# Nanobody variants against an Actinomycetes flavoprotein

Target, an Actinomycetes flavoprotein (possibly a single domain): MSNRPVVYLIASAAPPVRQLDEPLALLDEAGYSVCVILTPTAATWTGPARLETKTGSPVRVHPRLPDEQDPLPPADAVLAAPTTFNTFNKVAAGISDTLAASLLNEFLGADIPMVFAPCVKQNLRQHPAYQSSLNQLSRCGVKVLEPDSITSRGQDNLATFNWPAIVFALLAESNGDKSA

Starting nanobody (VHH): QVQLQESGGGLVQPGGSLRLSCAASGFTFSTSNMSWVRQAPGEGREWVSYIFTKSGVTYYADSVKGRFTIARDNVKNTLYLLMDSLKSDDTAVYYCARIYIDVVPGQRGKIKFVWGQGTQVTVSS

Computed backbone of the complex, before any changes:
């Protein structure tokens, strides 16, 4: 069918998840076929049916029943964006209590490009768990973007992402040029 | 074959301006995502700017925002980097890069980068 590489866009419930149209358009323009996986809370904020129409692929939220076939093609790259403090620490600790967390943990062991875009405020980054998780994920060869470099916060303290910068980081990781 | 030829570098005083050009051949320029990258002596490569092909959306490194502008001319198959308010920290070899999907029949495509030879920019009084 399509020879386009597949990216899994795995999104948690942080404010930038409401703006997924932009990264979807950028990833498509970059040449990816995009499969969206949402945490349960992120699914309540976004509207999975609308995203399915936009991507042409099923949007996954929950694990399959044991006898069901996986409706998604294998991933060639992973973009975890946005990632909450909760999801970030769960993955670093090996907790797989949602489909999104389970897939992220599985991909840590895979030899494919993987980028995390955390949406975590500065005060929360001072929590010892965050730094420990950052170190653990970095040792796995995962690219973790610096939150201040990709996040803008308005007067209401709601975060928006610099999605072009995030998609560019994925492209750089996908070619194996990690020092560019 | 794919070729990227950078030009327009040179010696300039601080506060000066330069326009870099990248002549492209051997591929469909109008459908390729393009980038500028630089490398200072003893340093790794630093991504400077990127232009998405279809949307025209651009990215700039924080170190160059407001001073540099990426542009493309699909008629001349040329990528530009307009550099204003140059600083000594901008001294580097500047490379043009093509980012594309290398599609092989019967296989998943792969993201590929192709680099030019580079052009030297030196900012010195």
């Amino acid at each position: 069918m399509s020879n386009r590489p597949v990216v899994y866009l795995i999104a948690s419930a942080a404010p930038p998840v409401r703006q997924l149209d932009e990264p979807l358009a950028l990833l498509d323009e970059a040449g990816y076929s995009v499969c969206v996986i949402l945490t349960p809370t992120a699914a309540t904020w976004t509207g999975p049916a609308r995203l399915e129409t936009k991507t042409g692929s099923p949007v996954r939220v929950h694990p399959r029943l044991p006898d069901e076939q996986d409706p998604l093609p294998p991933a060639d790259a992973v973009l975890a964006a946005p990632t909450t403090f909760n999801t970030f620490n769960k993955v670093a600790a090996g907790i797989s209590d949602t489909l999104a967390a389970s897939l992220l943990n599985e991909f840590l062991g895979a030899d494919i490009p993987m980028v995390f875009a955390p949406c975590v405020k500065q005060n929360l980054r001072q929590h010892p768990a965050y730094q420990s998780s950052l170190n653990q994920l970095s040792r796995c060869g995962v690219k973790v973007l610096e939150p201040d470099s990709i996040t803008s916060r308005g007067q209401d303290n709601l975060a928006t992402f610099n999605w072009p910068a995030i998609v560019f980081a994925l492209l750089a990781e996908s070619n194996g040029d990690k020092s560019a | 074959q794919v070729q990227l030829q950078e030009s327009g570098g040179g010696l300039v005083q601080p506060g000066g301006s330069l326009r870099l050009s990248c002549a492209a051949s051997g591929f469909t320029f109008s459908t390729s995502n393009m980038s500028w990258v630089r490398q200072a002596p003893g340093e790794g490569r630093e991504w400077v700017s990127y232009i998405f092909t279809k949307s025209g959306v651009t990215y700039y490194a924080d170190s160059v925002k407001g001073r540099f502008t990426i542009a493309r001319d699909n008629v001349k198959n040329t990528l530009y980097l307009l550099m204003d308010s140059l600083k000594s920290d901008d001294t580097a070899v500047y490379y043009c890069a093509r980012i594309y999907i290398d599609v092989v029949p019967g296989q998943r495509g792969k993201i590929k980068f192709v680099w030019g030879q580079g052009t030297q920019v030196t900012v010195s009084s």

Residues are numbered sequentially along each chain, without an antibody numbering scheme. The site combines helical surfaces of the target, bearing Leu26, Glu29 and the largely hydrophobic stretch from Pro164 to Leu171, with loops around Asn3, Gly31 and Asp76. The nanobody's CDR2 and framework Trp47 cover the helical part, while CDR3 spans the loops and reaches target Leu171 and Asn175.

All structures and effects on binding are computational predictions, not measurements. Each trial edits the current lead, initially the starting nanobody, and is compared with it.

## Trial 1: Val104Ile

Val104Ile leaves predicted binding essentially unchanged and is not kept. Neither side chain makes a stable target contact from this CDR3 position, so the added methyl group probably has nothing to engage.

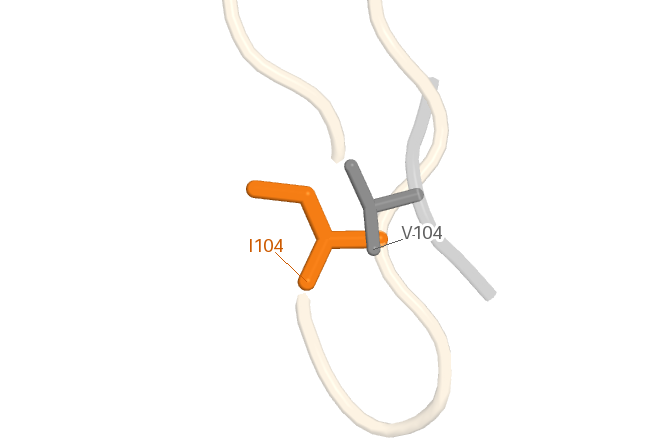
Val104Ile, with the old side chain gray and the new one orange; target residues, blue in other close-ups, are too distant to appear. These views use one predicted model apiece and draw its polar contacts as dashes; some don't hold up in repeat predictions, and the text doesn't count them.

## Trial 2: Ile101Tyr/Gln107His

Ile101Tyr/Gln107His is predicted to bind about as well as the current lead, which stays. In CDR3, Tyr101 keeps the isoleucine's contacts with target Pro5 and Gly31 and adds Arg4. His107, like the glutamine, only grazes target Asn3.

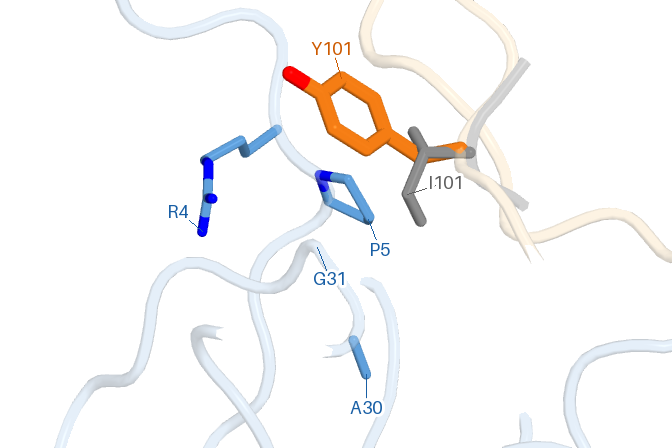
Ile101Tyr beside target Arg4, Pro5, Ala30 and Gly31.

## Trial 3: Tyr50Arg

Tyr50Arg is predicted to bind far more weakly and is dropped. The CDR2 tyrosine lies against target Phe168 and Leu171. Arginine retains only Phe168, and binder Ile111 also loses Leu171. A charged, flexible side chain is probably a poor substitute for an aromatic ring on this hydrophobic surface.

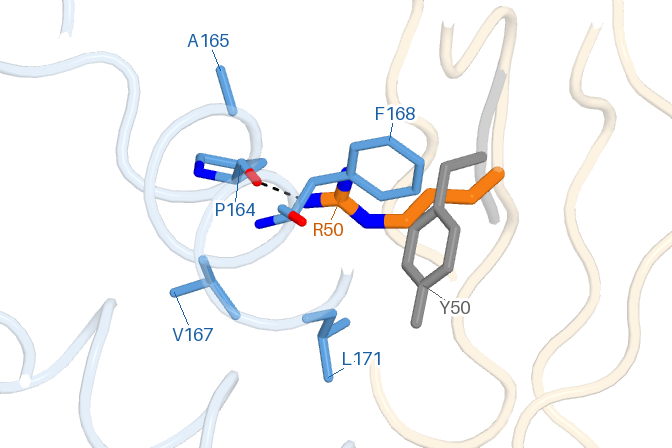
Tyr50Arg with target Pro164, Ala165, Val167, Phe168 and Leu171.

## Trial 4: Gly106Gln/Ile111Tyr

Gly106Gln/Ile111Tyr is expected neither to help nor to hurt, and is set aside. CDR3 position 106 has no persistent target contact in either form. Tyr111 preserves the isoleucine's contacts with target Tyr32 and Leu171 and extends to Ala30 and Ser174, suggesting room for a larger residue but little need for one.

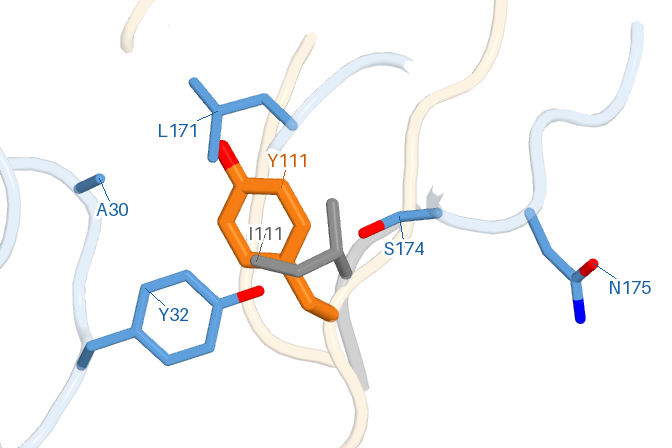
Ile111Tyr among target Ala30, Tyr32, Leu171, Ser174 and Asn175.

## Trial 5: Gly56Glu

Gly56Glu is predicted to bind much more tightly, and the variant becomes the current lead. Its own contacts do not explain this: the CDR2 glycine brushes target Glu29, and the glutamate has no stable target partner.

Elsewhere, binder Tyr50 gains contact with target Leu26 and a hydrogen bond to the Phe168 backbone, and binder Lys54 forms a salt bridge with target Asp28. Binder Ile111 loses target Leu171. Replacing a flexible glycine may act indirectly, by changing how CDR2 sits.

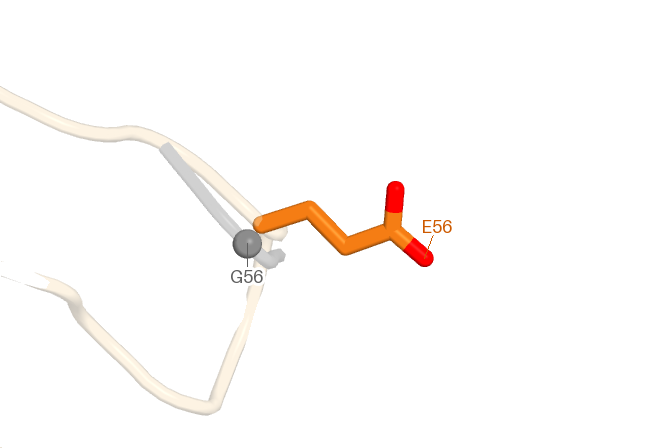
Gly56Glu, with the old binder superposed on the new pose and no target residue near enough to draw.

## Trial 6: Phe52Ile/Lys112Asn

With Phe52Ile/Lys112Asn the modelled interface deteriorates sharply, and neither edit is kept. In CDR2, Phe52 touches target Leu26 and Glu29, whereas isoleucine reaches only Glu29. Binder Tyr50 also loses target Leu26 and Pro164. In CDR3, Asn112 trades a marginal contact with target Asn175 for a hydrogen bond to the Asp177 backbone. Loss of the aromatic ring is a plausible cause, though the edits are not separated.

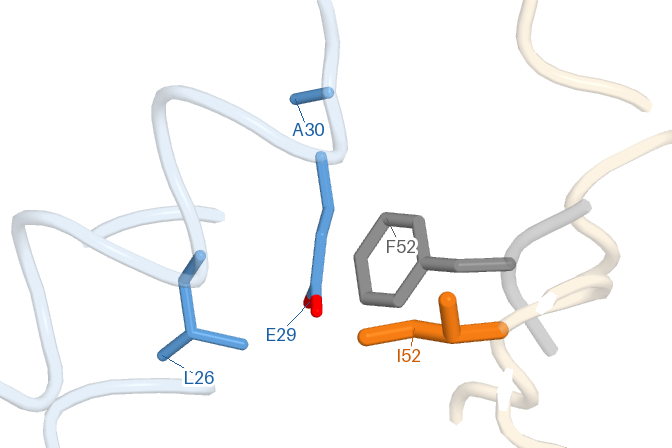
Phe52Ile next to target Leu26, Glu29 and Ala30.

## Trial 7: Phe52Trp

Phe52Trp reduces predicted binding, so the current lead stands. Tryptophan keeps target Leu26 and Glu29 and adds Pro164, Val167 and Phe168. However, binder Val37, Trp47 and Tyr50 lose target Phe168, Pro164 and Leu26, respectively. In this setting, the larger ring seems to gain its contacts at its neighbours' expense.

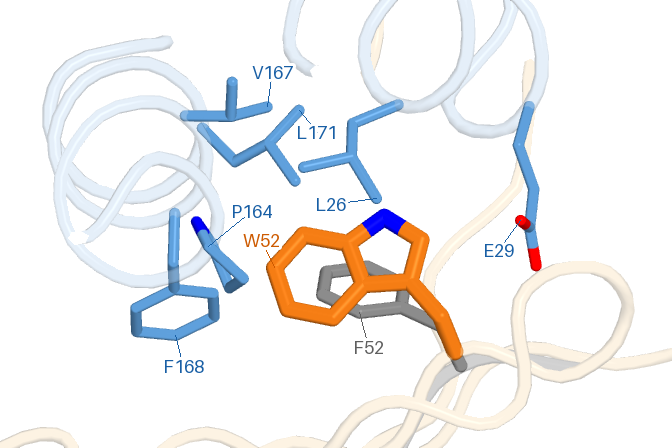
Phe52Trp with target Leu26, Glu29, Pro164, Val167 and Phe168, the old binder superposed on the new pose.

## Trial 8: Lys54Arg

Lys54Arg is expected to hurt binding and is not adopted. Arginine maintains the salt bridge to target Asp28, rests against Glu29 and hydrogen-bonds to it through its own backbone. Meanwhile, binder Tyr50 loses its hold on target Leu26 and Pro164. Charge is conserved, so the cost may come from how the bulkier side chain repositions CDR2.

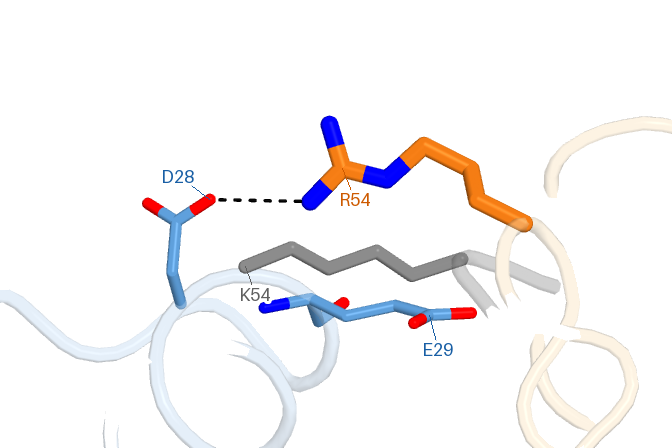
Lys54Arg with target Asp28 and Glu29, the old binder superposed on the new pose.

## Trial 9: Arg108Leu

Predicted binding is greatly reduced by Arg108Leu, which is discarded. The CDR3 arginine lies against target Val6, hydrogen-bonds to the Pro74 backbone and forms a salt bridge with Asp76. The variant cannot be placed reliably, so its contacts are unknown. A leucine side chain can supply neither polar interaction, which probably explains the loss.

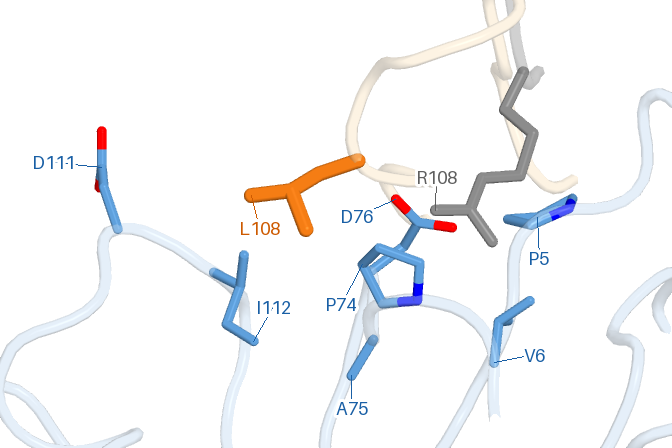
Arg108Leu, superposed on the earlier pose, near target Val6, Pro74 and Asp76.

## Trial 10: Gly109Arg

Gly109Arg makes little difference to predicted binding and is not retained. The glycine's main-chain hydrogen bond with target Asn3 gives way to bonds with the Ser2 and Arg4 backbones, contacts from Asn3 to Pro5 and a salt bridge with Asp76. Binder Arg108, however, loses target Val6 and its bond to Pro74, so gains and losses may cancel.

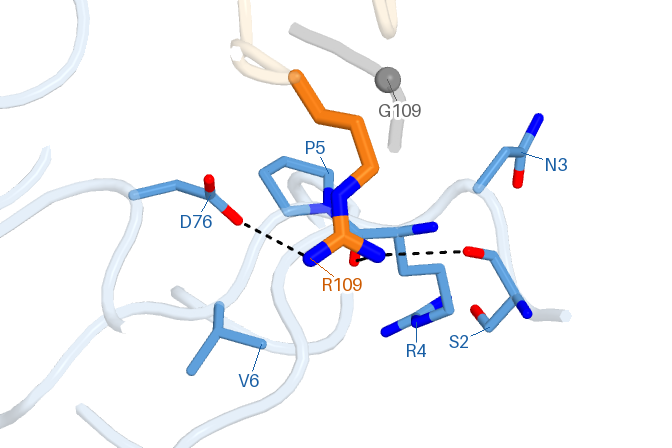
Gly109Arg alongside target Ser2 through Val6 and Asp76.

## Trial 11: Ser55Thr

The Ser55Thr variant is predicted to bind much more weakly and is rejected. The CDR2 serine hydrogen-bonds to target Glu29, while threonine merely rests against it. Binder Tyr50 also loses a hydrogen bond to the target Pro164 backbone. Threonine still has a hydroxyl, but its extra methyl group may prevent the geometry needed to use it.

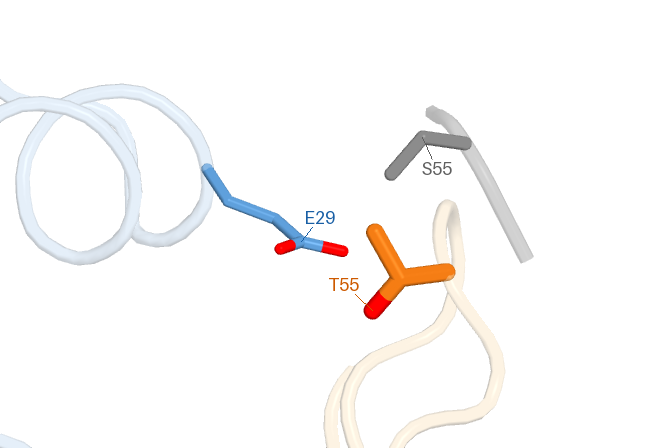
Ser55Thr beside target Glu29.

## Trial 12: Lys54Arg/Gln107His

Lys54Arg/Gln107His lowers predicted binding, and the current lead remains. Arg54 keeps the salt bridge with target Asp28, and position 107 still only skims target Asn3. Binder Tyr50 loses target Leu26, and binder Ile99 loses target Leu171. Since Lys54Arg alone gives a similar result, it is the likelier cause.

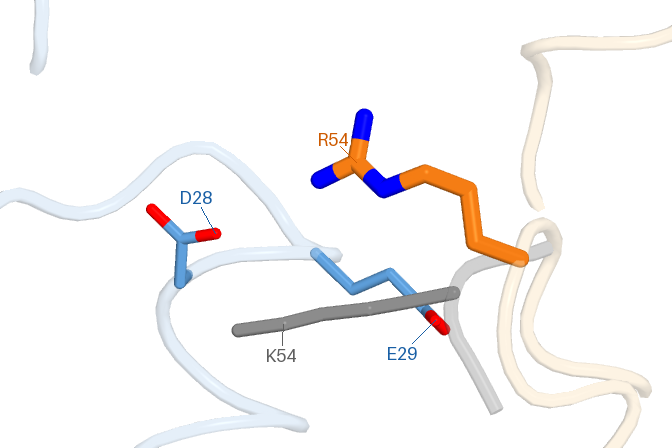
Lys54Arg near target Asp28 and Glu29, with the old binder overlaid on the new pose.

## Trial 13: Ile111Leu

After Ile111Leu, predicted binding is about the same, and isoleucine stays. Leucine keeps target Tyr32, exchanges Pro5 and Gly31 for Ala30 and Leu171, and lacks the isoleucine's backbone hydrogen bond to Ser174. As with tyrosine, the position appears to accept differently shaped hydrophobic side chains.

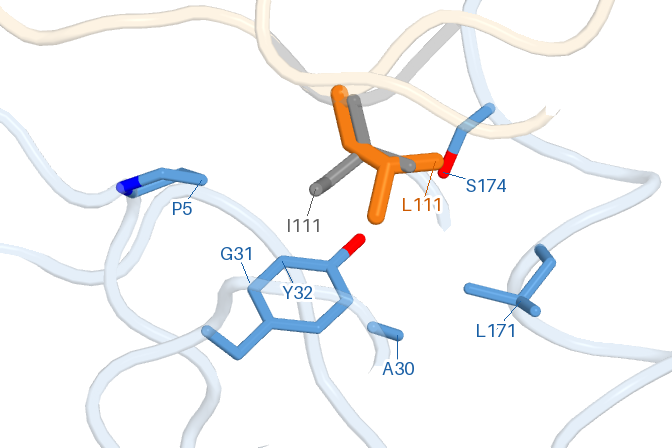
Ile111Leu among target Pro5, Ala30, Gly31, Tyr32, Leu171 and Ser174.

## Trial 14: Ile99Gln/Ile101Leu

With Ile99Gln/Ile101Leu the modelled interface improves, and both CDR3 edits join Gly56Glu in the current lead. Position 99 gives up hydrophobic contact with target Leu171 for a hydrogen bond to the Ala30 backbone, a natural partner for an amide. Position 101 moves from target Pro5 and Gly31 to Asn3.

The pose also shifts. Binder Trp47 exchanges target Pro164 for Ala172, binder Phe52 reaches target Val167, and the binder Thr53 backbone bonds to target Glu29. The gain may reflect this resettling, and neither edit can be credited alone.

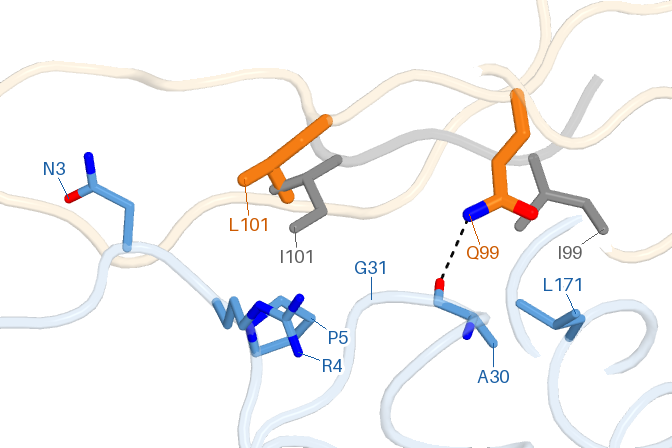
Ile99Gln/Ile101Leu with target Asn3, Pro5, Ala30, Gly31 and Leu171.

## Trial 15: Val103His

Val103His has no clear effect on predicted binding and is left out. Histidine keeps the valine's contact with target Asn3 and adds a hydrogen bond to it. Binder Leu101 loses that same partner, perhaps offsetting the new bond.

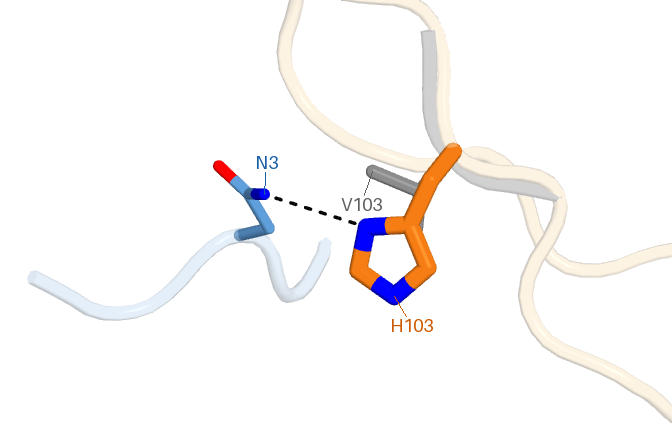
Val103His beside target Asn3.

## Trial 16: Phe52Trp

Phe52Trp is predicted to bind more tightly and enters the current lead. Tryptophan retains the phenylalanine's contacts with target Leu26, Glu29 and Val167, adds Pro164 and hydrogen-bonds to the Leu26 backbone, which a phenyl ring cannot do.

The same edit reduces predicted binding in trial 7, where this bond is absent and neighbouring residues lose contacts. The backgrounds differ only by Ile99Gln/Ile101Leu, so the shifted pose probably accommodates the indole better.

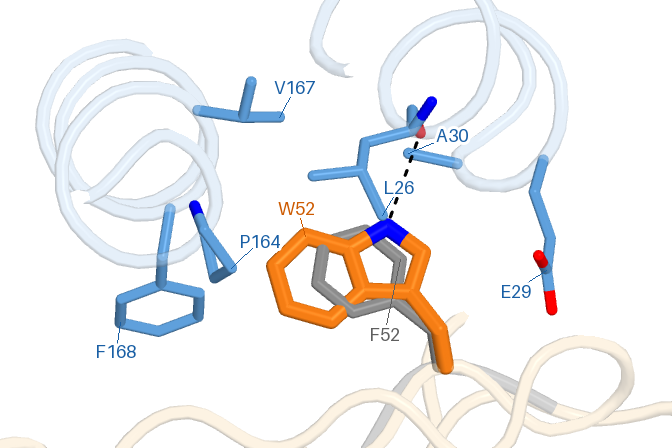
Phe52Trp among target Leu26, Glu29, Ala30, Pro164, Val167 and Phe168.

## Trial 17: Val57Met/Tyr59Leu

Val57Met/Tyr59Leu is expected to hurt binding badly and is dropped. In CDR2, Met57 keeps target Pro164 but loses Leu26, while Leu59 touches Ala165 and Phe168 as the tyrosine does. Binder Trp47 and Leu101 lose target Ala172 and Asn3, respectively. Both replacements are hydrophobic, which suggests a problem of shape, though either could be responsible.

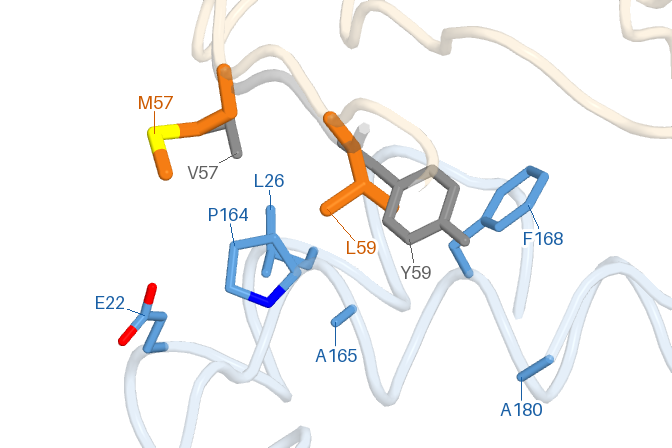
Val57Met/Tyr59Leu with target Leu26, Pro164, Ala165 and Phe168.

## Trial 18: Tyr50Asn/Ile111Pro

Tyr50Asn/Ile111Pro strongly reduces predicted binding and is not kept. Asn50 retains target Phe168 but loses Leu171, and Pro111 retains target Pro5, Tyr32 and Leu171 but loses Gly31. Binder Trp52 also loses its hydrogen bond to target Leu26. The resemblance to Tyr50Arg points to the missing ring, although proline may also distort CDR3.

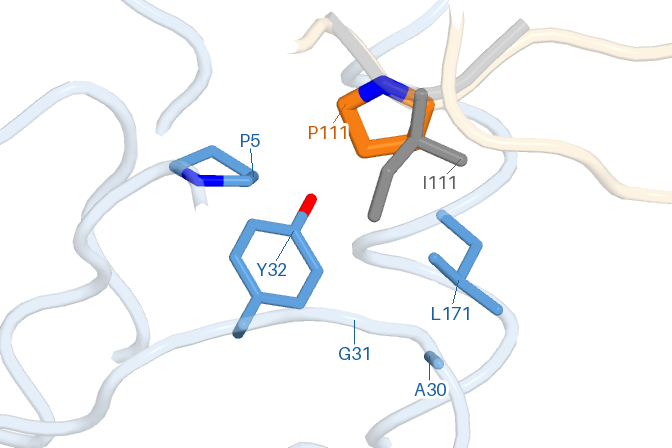
Ile111Pro among target Pro5, Ala30, Gly31, Tyr32 and Leu171.

## Final design: Phe52Trp/Gly56Glu/Ile99Gln/Ile101Leu

The best design overall comes from trial 16. It is predicted to bind far more tightly than the starting nanobody, and its interface is modelled with confidence.

Final sequence: QVQLQESGGGLVQPGGSLRLSCAASGFTFSTSNMSWVRQAPGEGREWVSYIWTKSEVTYYADSVKGRFTIARDNVKNTLYLLMDSLKSDDTAVYYCARQYLDVVPGQRGKIKFVWGQGTQVTVSS

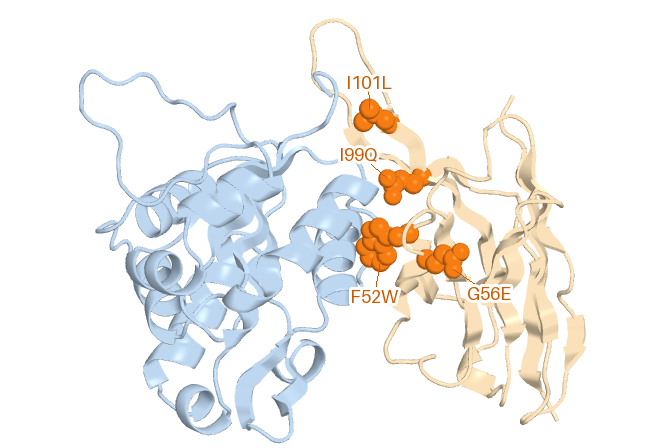
The final complex, with the target pale blue, the binder pale orange and side chains that differ from the start as orange spheres.

## What the predictions favor for this target

Over the target's helices, the predictions favor aromatic binder residues: Tyr50 against target Phe168 and Leu171, and a ring at position 52 against Leu26 and Glu29. Tryptophan is preferred there only in the background carrying Gln99 and Leu101. Binder Val57 and Tyr59 are best retained as a pair, and Trp47 completes this surface, though it is never varied.

The favored polar anchors are binder Ser55, whose small hydroxyl side chain meets target Glu29, and binder Arg108, whose positive charge meets target Asp76. Binder Gln99, favored together with Leu101, bonds to the target Ala30 backbone. Glutamate is strongly preferred over glycine at binder position 56 despite having no stable target contact.

The predictions argue against charged or small polar replacements for binder Tyr50, leucine at 108, and even the conservative Ser55Thr and Lys54Arg. Binder positions 103, 104, 106, 107 and 109 appear tolerant, as does 111 toward leucine or tyrosine, but extra contacts there bring no predicted gain. A new contact seems most useful when it leaves the neighbouring interactions intact.